The target is a bacterial thioredoxin, with the sequence: MSKVQHLDEAGLTQALAAHELILLAFWAPWCGPCQAFAPVFAEIADDYDEVLFGKVNVDAEPGLAAQFAVRSIPLVMAIREGVVLYAQPGGVSASALRELLAHVQAVDMQEVRAALAAEKDEPDV

The starting antibody Fv, numbered sequentially along its heavy chain (HC) and its light chain (LC), is: VH: EVQLVESGGGLVQPGGSLRLSCAASGFFGYLPYMHWVRQSPGKGLEWVARIRPSEGTTRYADSVKGRFTISADTSKNTAYLQMNSLRAEDTAIYYCSRGDFSTPSTLSYWGQGTLVTVSS VL: DIQMTQSPILLSASVGDRVTITCRASQDIKKYVAWYQQRTNGSPRLLIYSSSKLQSGVPSRFSGSRSGTDFTLTISSLQPEDEADYYCQQYYGSRWTFGAGTKVEIK

Here is the predicted structure of the unmutated complex.
Amino acid sequence: MSKVQHLDEAGLTQALAAHELILLAFWAPWCGPCQAFAPVFAEIADDYDEVLFGKVNVDAEPGLAAQFAVRSIPLVMAIREGVVLYAQPGGVSASALRELLAHVQAVDMQEVRAALAAEKDEPDV
Amino acid sequence: EVQLVESGGGLVQPGGSLRLSCAASGFFGYLPYMHWVRQSPGKGLEWVARIRPSEGTTRYADSVKGRFTISADTSKNTAYLQMNSLRAEDTAIYYCSRGDFSTPSTLSYWGQGTLVTVSS
Amino acid sequence: DIQMTQSPILLSASVGDRVTITCRASQDIKKYVAWYQQRTNGSPRLLIYSSSKLQSGVPSRFSGSRSGTDFTLTISSLQPEDEADYYCQQYYGSRWTFGAGTKVEIK
């Protein structure tokens, strides 16, 4: 069975609770570029045991697509410790996906949480 | 690797307007700010403005508030600085800068700068 | 706005010397200070963030420290390529500010 999981809302909630790092691909059956990206996503998933690779069908899960403000597909999203660290449309090469994962795994989450806290402190008057 | 390229600098009369662009390429995070920082000839650095493209929230230095507007187009990975009511003291090299995945609030990447000259 | 008072303005030293640059914040800003290097005709380069964390690719002779509202950049053994302007910057408040800068010259 492929290591790529097909996620609905409940599945994503469970994945966020069980995994520190999640990589998502938002897709639809009518999306040609999504079909071209699917084998790359699946190939890389086999190399990263501690990362959950999930696919979200935007036609089947319009609530998730809306929640994450998905406007264009394919969209690659990385979530670490419940924080979105990467969200860009377009499929990527296998080497680019490995580079993305290296960046996401190297993140200083203390700095990320500080940046999020600072954003909430004061509106610009 | 992240690269930033500024454009749109030039000579403009006092009271005029100019729009700067900062095109980003490479992998950059969802949370980092895009910044404009300026440097007058032979002088130090002055932070001008920032935007978090993921949320659209902005902040400005007092010296430019009400005259300059920072914006972003996430589909093009580009930030802009609209500069209105320009004054001689706005003459500077304008750098764009961006945070890193690891340090979204710092000025981790810098462009080469674009010169803005405000003179009669 | 939070002011960052940087000293000295000018520092002249020999290769191999230990160099120390200071910034004082006008209020408590916790650890949220960064240090930048700008060589002649170059763009600024991030050296230190969070007061003491070394940016990737920056030589280990650079270090940062904090004591209350006083922040220090140290170059443990000055090299010829370290001749540059150095700036501290706070990123704690809603609007960010730089120190006035320190020019480091090699004798």

All structures and binding outcomes described here come from computation rather than from laboratory measurement.

Trial 1 makes the changes HC R52Y and LC Y91F, and predicted binding is much weaker than for the starting design, which serves as the reference. In CDR-H2, HC R52 forms a salt bridge with target E119 and a hydrogen bond to the backbone of target A115, whereas LC Y91 only grazes target E111. The variant cannot be placed reliably on the target. Loss of the positive charge beside E119 is a plausible cause, although the two changes are not separated.

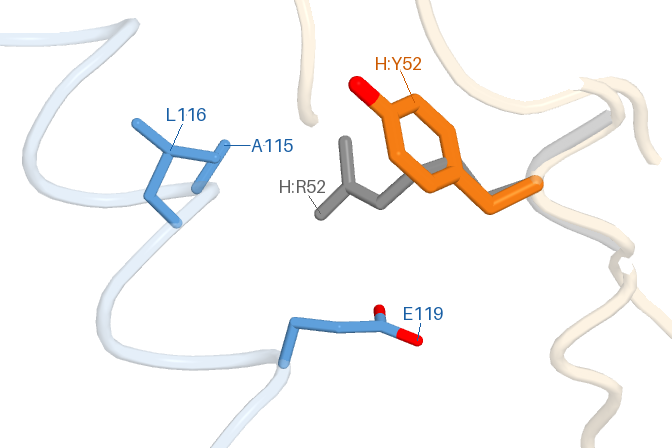
HC R52Y, overlaid on the reference pose near target A115, L116 and E119, with the old side chain in gray, the new one in orange and target residues in blue. Throughout, dashed lines are the polar contacts of just the one model drawn; the text follows the consensus of the predictions, so the two can differ.

Trial 2 combines HC E55H with HC S102V and comes out behind in the prediction. The first change removes a carboxylate lying close to the like-charged target E119. The second puts a branched, nonpolar side chain in CDR-H3, where serine hydrogen-bonds to the backbone of target A106. No dependable structure emerges, but losing that hydroxyl may outweigh any relief of repulsion.

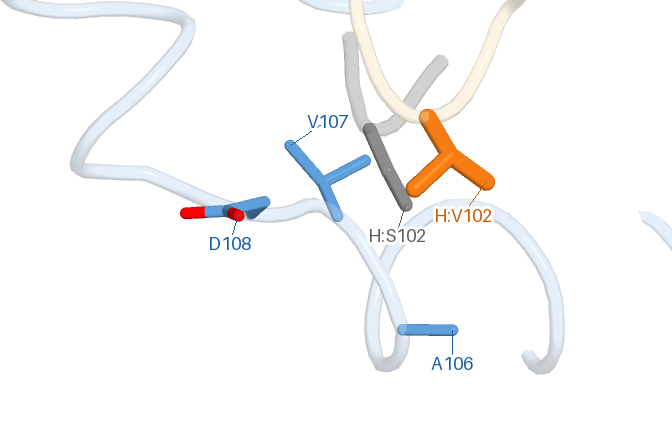
HC S102V beside target A106, V107 and D108.

In trial 3, HC F101Y alone is predicted to be severely damaging. This CDR-H3 phenylalanine sits among target Y86, L100, H103, V104 and V107, a largely hydrophobic pocket between a strand and a helix. Tyrosine adds only a hydroxyl, yet the binding mode becomes uncertain, suggesting that the pocket lacks either room or a hydrogen-bonding partner for it.

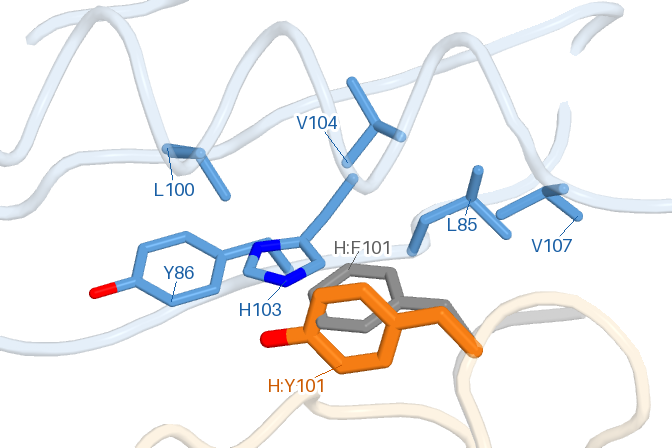
HC F101Y among target L85, Y86, L100, H103, V104 and V107.

Trial 4 introduces HC P32A and LC Y92R, and predicted binding is much stronger. Neither proline nor alanine at HC 32, in CDR-H1, contacts the target consistently. The same is true of LC Y92 in CDR-L3, but arginine there reaches target D121, forming a salt bridge with its side chain and a hydrogen bond to its backbone. Hydrogen bonds also appear between HC S102 and the backbone of target D108, and between the LC S94 backbone and target E122. A long cationic side chain suits this acidic loop, though removing the proline may also help by relaxing CDR-H1. Both changes enter the reference.

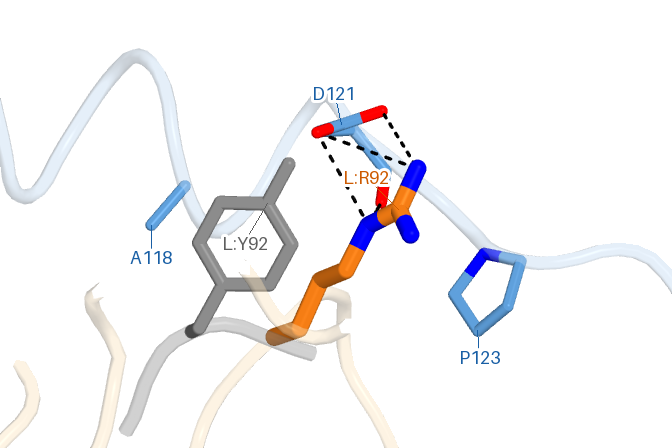
LC Y92R near target A118, D121 and P123.

With HC F28N and LC R92F, trial 5 falls behind this new reference in the prediction. Phenylalanine at LC 92 gives up both bonds to target D121 and merely brushes target E122. HC 28 stays at the margin of the interface, where asparagine keeps light contact with target Y86 and Q88 but no longer reaches L85. The lost bonds offer the more visible explanation, without excluding a cost from the asparagine.

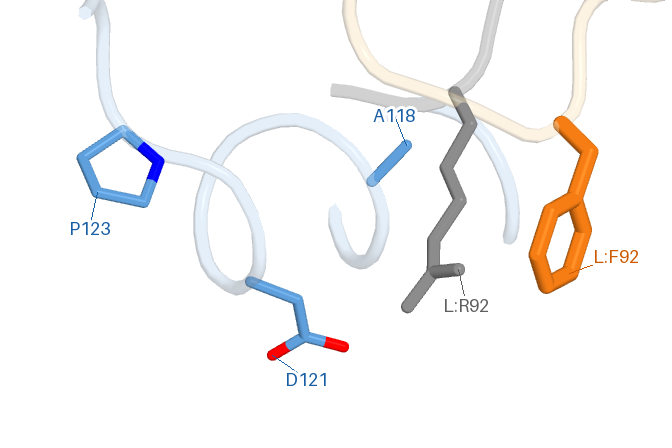
LC R92F near target A118, D121 and P123.

Trial 6 pairs HC G29R with HC R52L, and predicted binding is far weaker. HC G29 lies just within reach of target L85, where a large charged residue could crowd the strand or distort CDR-H1. Leucine at HC 52 cannot maintain the salt bridge to target E119, echoing trial 1. Both explanations are tentative, since the variant has no well-defined placement.

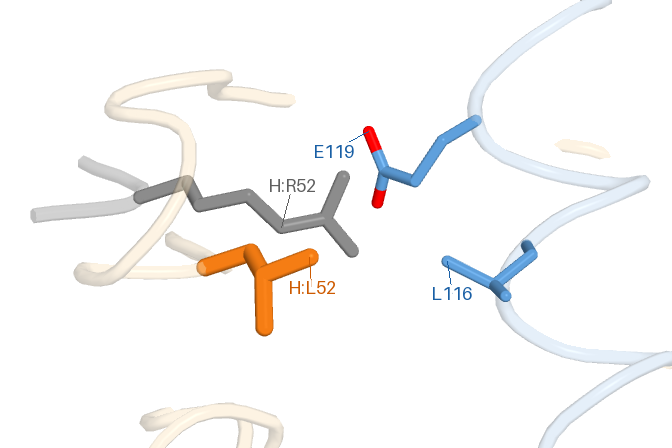
HC R52L beside target L116 and E119.

The changes of trial 7, HC F101I and LC S50R, are predicted to be damaging. Where phenylalanine rests against target Y86, H103 and V107, isoleucine makes only glancing contacts around the pocket. In CDR-L2, the new arginine gains salt bridges to target D108 and E111, but hydrogen bonds from HC S102 to target D108 and from LC S94 to target E122 disappear. The added charge pairs apparently do not compensate for these losses and the looser packing.

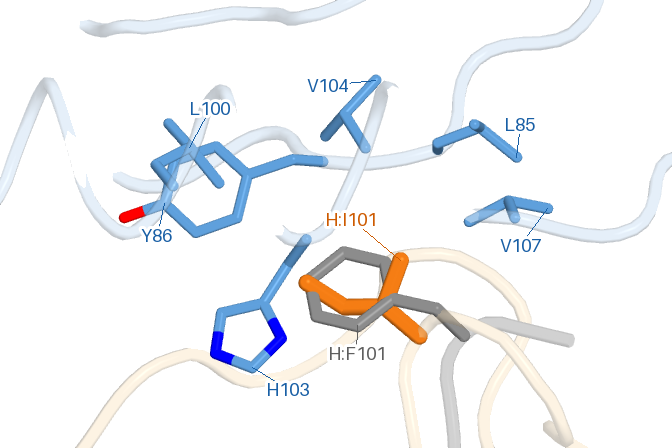
HC F101I among target L85, Y86, L100, H103, V104 and V107.

Trial 8, with HC S108N and LC V33L, comes out ahead in the prediction. These positions, in CDR-H3 and CDR-L1, make no persistent contact with the target before or after the changes, so their contacts do not explain the result. An indirect effect on loop shape is possible. Both changes are carried into the reference.

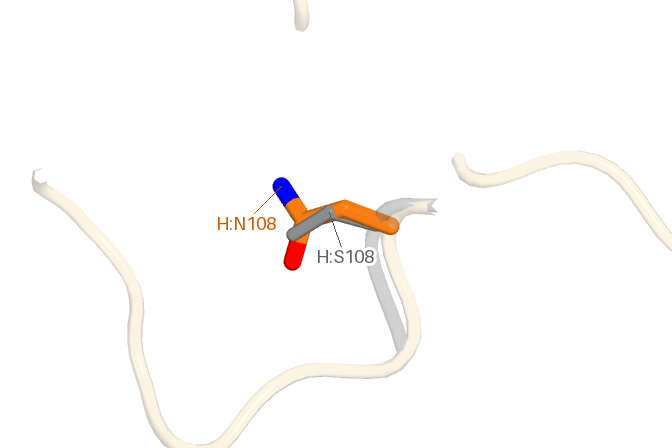
HC S108N, with no target residue near enough to be shown.

In trial 9, HC F27Y and LC Y49F make predicted binding weaker. Tyrosine at HC 27 preserves the packing against target Y86, A96, E99, L100 and H103 and adds a hydrogen bond to the A96 backbone. At framework position LC 49, either ring lies against target E111. The contacts thus reveal no clear loss, although burying one hydroxyl or removing the other could carry a cost.

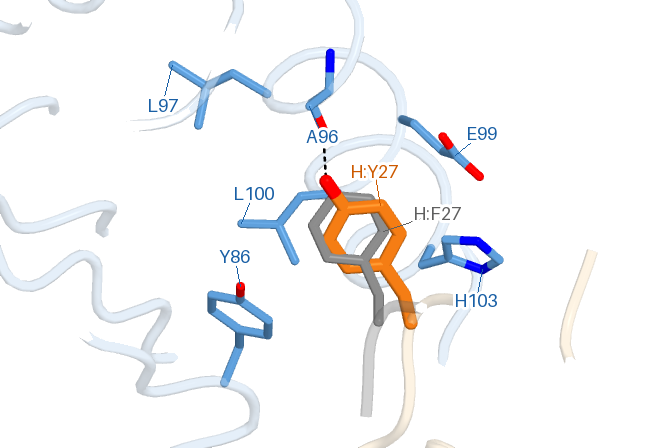
HC F27Y among target Y86, A96, L97, E99, L100 and H103.

Trial 10 tests HC F101T with LC Y49H and is predicted to be severely damaging. Threonine is probably too small and polar to replace the phenyl ring against target L85, Y86, H103 and V107, while histidine offers target E111 a smaller ring than tyrosine does. The new contacts cannot be modelled with confidence, but the outcome agrees with the earlier replacements of HC F101.

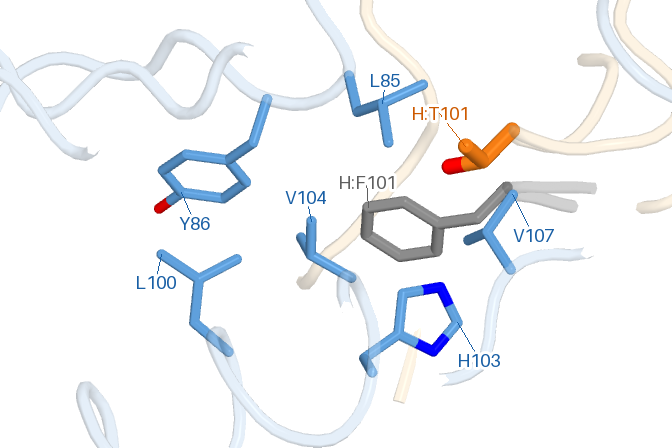
HC F101T among target L85, Y86, L100, H103, V104 and V107.

In trial 11, LC Y91W and LC R92E are predicted to be tolerated, with no clear gain, and the reference is kept. Glutamate replaces the bonds to target D121 with a close approach of like charges, and LC I2 loses contact with target P123. Tryptophan, however, lies against target A115 and A118, where tyrosine only skimmed A118. LC K31 also gains a salt bridge to target E111, and LC Y32 a hydrogen bond to the backbone of target A114. These gains along the helix may offset the charge reversal.

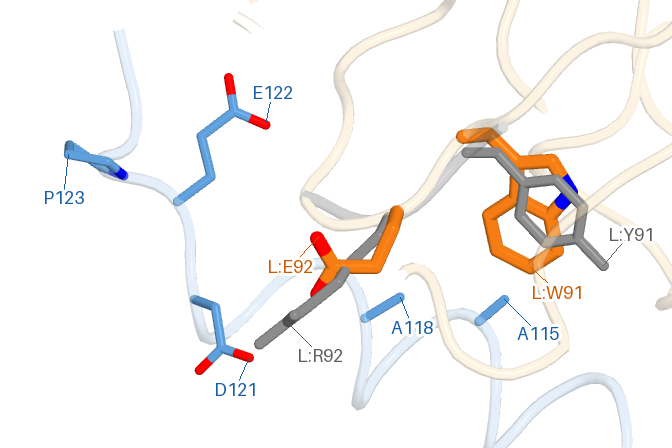
LC Y91W and LC R92E near target A115, A118, D121, E122 and P123.

Trial 12 brings together HC Y30V and LC S94T and comes out far behind in the prediction. Like tyrosine, valine lies along the target strand from V84 to A87 and keeps the main-chain hydrogen bond with L85. Threonine retains the hydrogen bonds to target E122 and adds packing against E119 and E122. The pattern of contacts does not account for so large a decline; one possibility is that valine covers the strand much less fully than an aromatic ring.

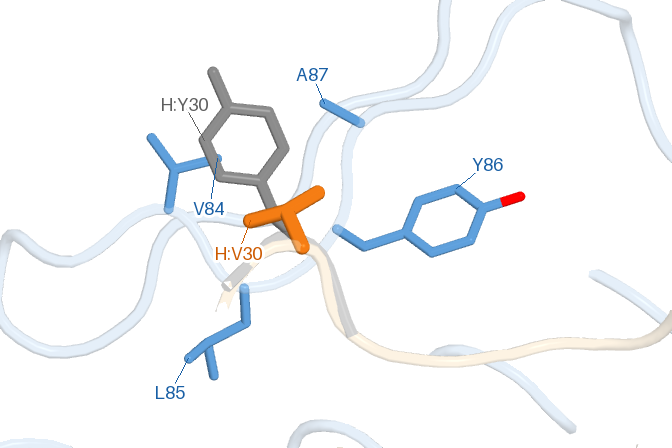
HC Y30V alongside target V84, L85, Y86 and A87.

With LC G93R and LC S94R in trial 13, predicted binding is essentially unchanged, and neither change is retained. LC R94 extends to target V125, bonding to its backbone, and HC R59 gains a salt bridge to target D124. In exchange, the main-chain bond between LC 93 and target A118 is lost, as are the LC K30 salt bridge to target D121, the LC R92 bond to the D121 backbone and the LC I2 contact with target P123. The extra arginines seem to redistribute contacts along the acidic tail without net benefit.

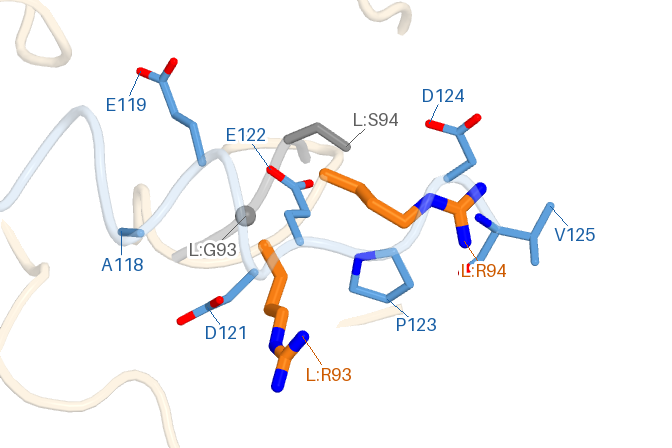
LC G93R and LC S94R near target A118, E119 and D121 to V125.

Trial 14, combining HC F28I and LC R92Y, comes out about level in the prediction, so the reference stands. Isoleucine makes only faint contact with target Y86 and Q88. The restored tyrosine gives up the bonds to target D121, and the backbone bonds from LC G93 to target A118 and from LC S94 to target E122 also go, while LC K31 gains a salt bridge to target E111. That bridge or the isoleucine may be balancing the losses in CDR-L3.

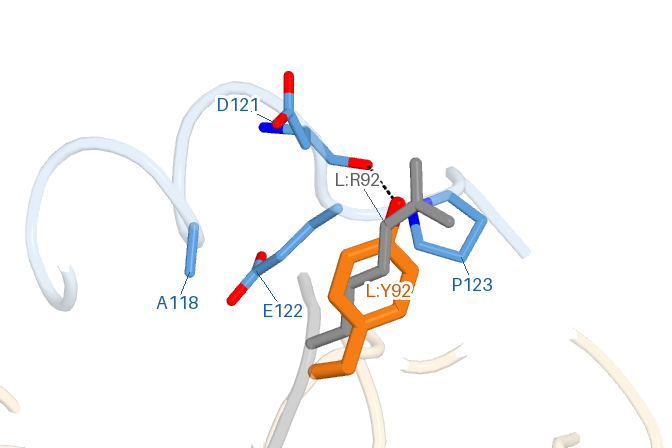
LC R92Y near target A118, D121, E122 and P123.

Trial 15 changes CDR-H1 through HC G29D and HC L31V, and predicted binding is much weaker. Aspartate would bring a charge close to hydrophobic target L85 and restrict a backbone that glycine leaves flexible. Valine may be too short to reach target L116 as leucine does. Without a trustworthy model of the complex, either explanation remains possible.

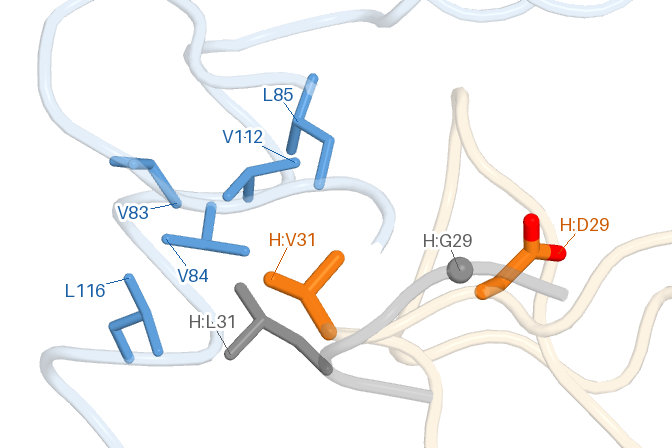
HC G29D and HC L31V near target V83, V84, L85, V112 and L116.

In trial 16, HC F101Y with LC G93R is predicted to be highly damaging. Tyrosine occupies the pocket, contacting target L85, H103, V104 and V107, but no longer rests against Y86. LC R93 lies against target E122 and loses the main-chain bond to target A118, while contacts with D121 and P123 thin out as in trial 13. Since HC F101Y alone gives a large predicted loss in trial 3, it is the likelier cause.

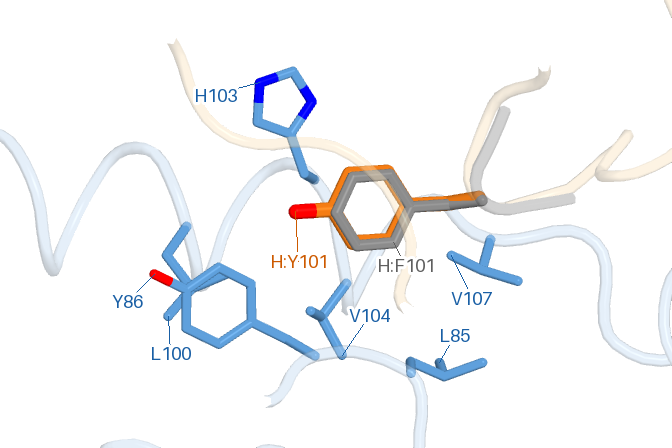
HC F101Y among target L85, Y86, L100, H103, V104 and V107.

Trial 17 makes the single change HC F28I, which is predicted to be advantageous and joins the reference. Phenylalanine lightly contacts target L85, Y86 and Q88, and isoleucine only Y86, so the contacts do not explain the gain; a smaller side chain may let CDR-H1 settle more easily. Because trial 14 differs from this variant only by LC R92Y, that change appears to cancel the benefit, supporting arginine over tyrosine at LC 92.

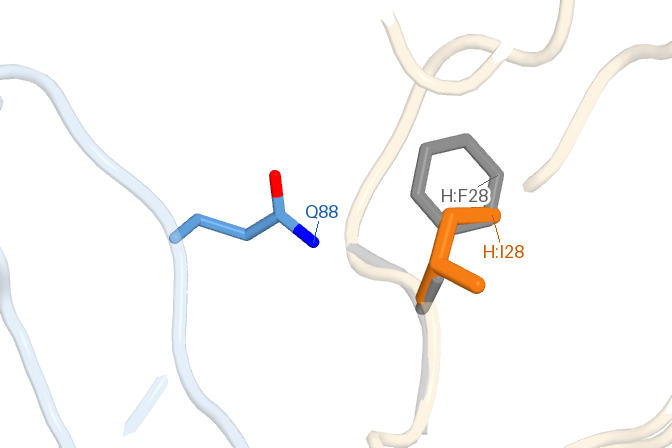
HC F28I beside target Q88.

The best design overall carries HC F28I, HC P32A, HC S108N, LC V33L and LC Y92R. Its interface is modelled confidently, and its predicted binding is much stronger than that of the starting design. Its sequence is: VH: EVQLVESGGGLVQPGGSLRLSCAASGFIGYLAYMHWVRQSPGKGLEWVARIRPSEGTTRYADSVKGRFTISADTSKNTAYLQMNSLRAEDTAIYYCSRGDFSTPSTLNYWGQGTLVTVSS VL: DIQMTQSPILLSASVGDRVTITCRASQDIKKYLAWYQQRTNGSPRLLIYSSSKLQSGVPSRFSGSRSGTDFTLTISSLQPEDEADYYCQQYRGSRWTFGAGTKVEIK

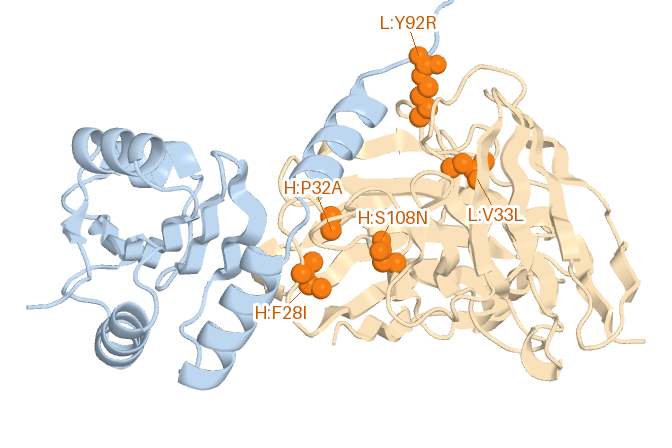
The final complex, with the target in pale blue, the antibody in pale orange and the side chains that differ from the start as orange spheres.

The predictions favor a binder that meets this target's hydrophobic strand and helix with aromatic rings and its acidic C-terminal region with well-placed positive charges. The clearest preference is for phenylalanine at HC 101, against target L85, Y86, H103 and V107. Evidence from paired changes also supports keeping HC F27 against the helix, HC Y30 along the strand, glycine at HC 29 and leucine at HC 31 beside target L116. At the peripheral HC 28, isoleucine is preferred to phenylalanine. HC A32, HC N108 and LC L33 accompany predicted gains without steady target contact, and their individual contributions are unresolved.

On the acidic side, the favored arrangement pairs HC R52 with target E119, LC R92 and LC K30 with target D121, and LC Y49, LC S50 and LC K53 with target E111, while LC G93 and LC S94 hydrogen-bond to target A118 and E122. The predictions argue against a hydroxyl or a smaller side chain at HC 101 and, less directly, against charged residues at HC 29, smaller ones at HC 30 and HC 31, and loss of the arginine at HC 52. Positive charge alone does not appear sufficient, since variants with further arginines at LC 50, LC 93 or LC 94 bring no predicted gain.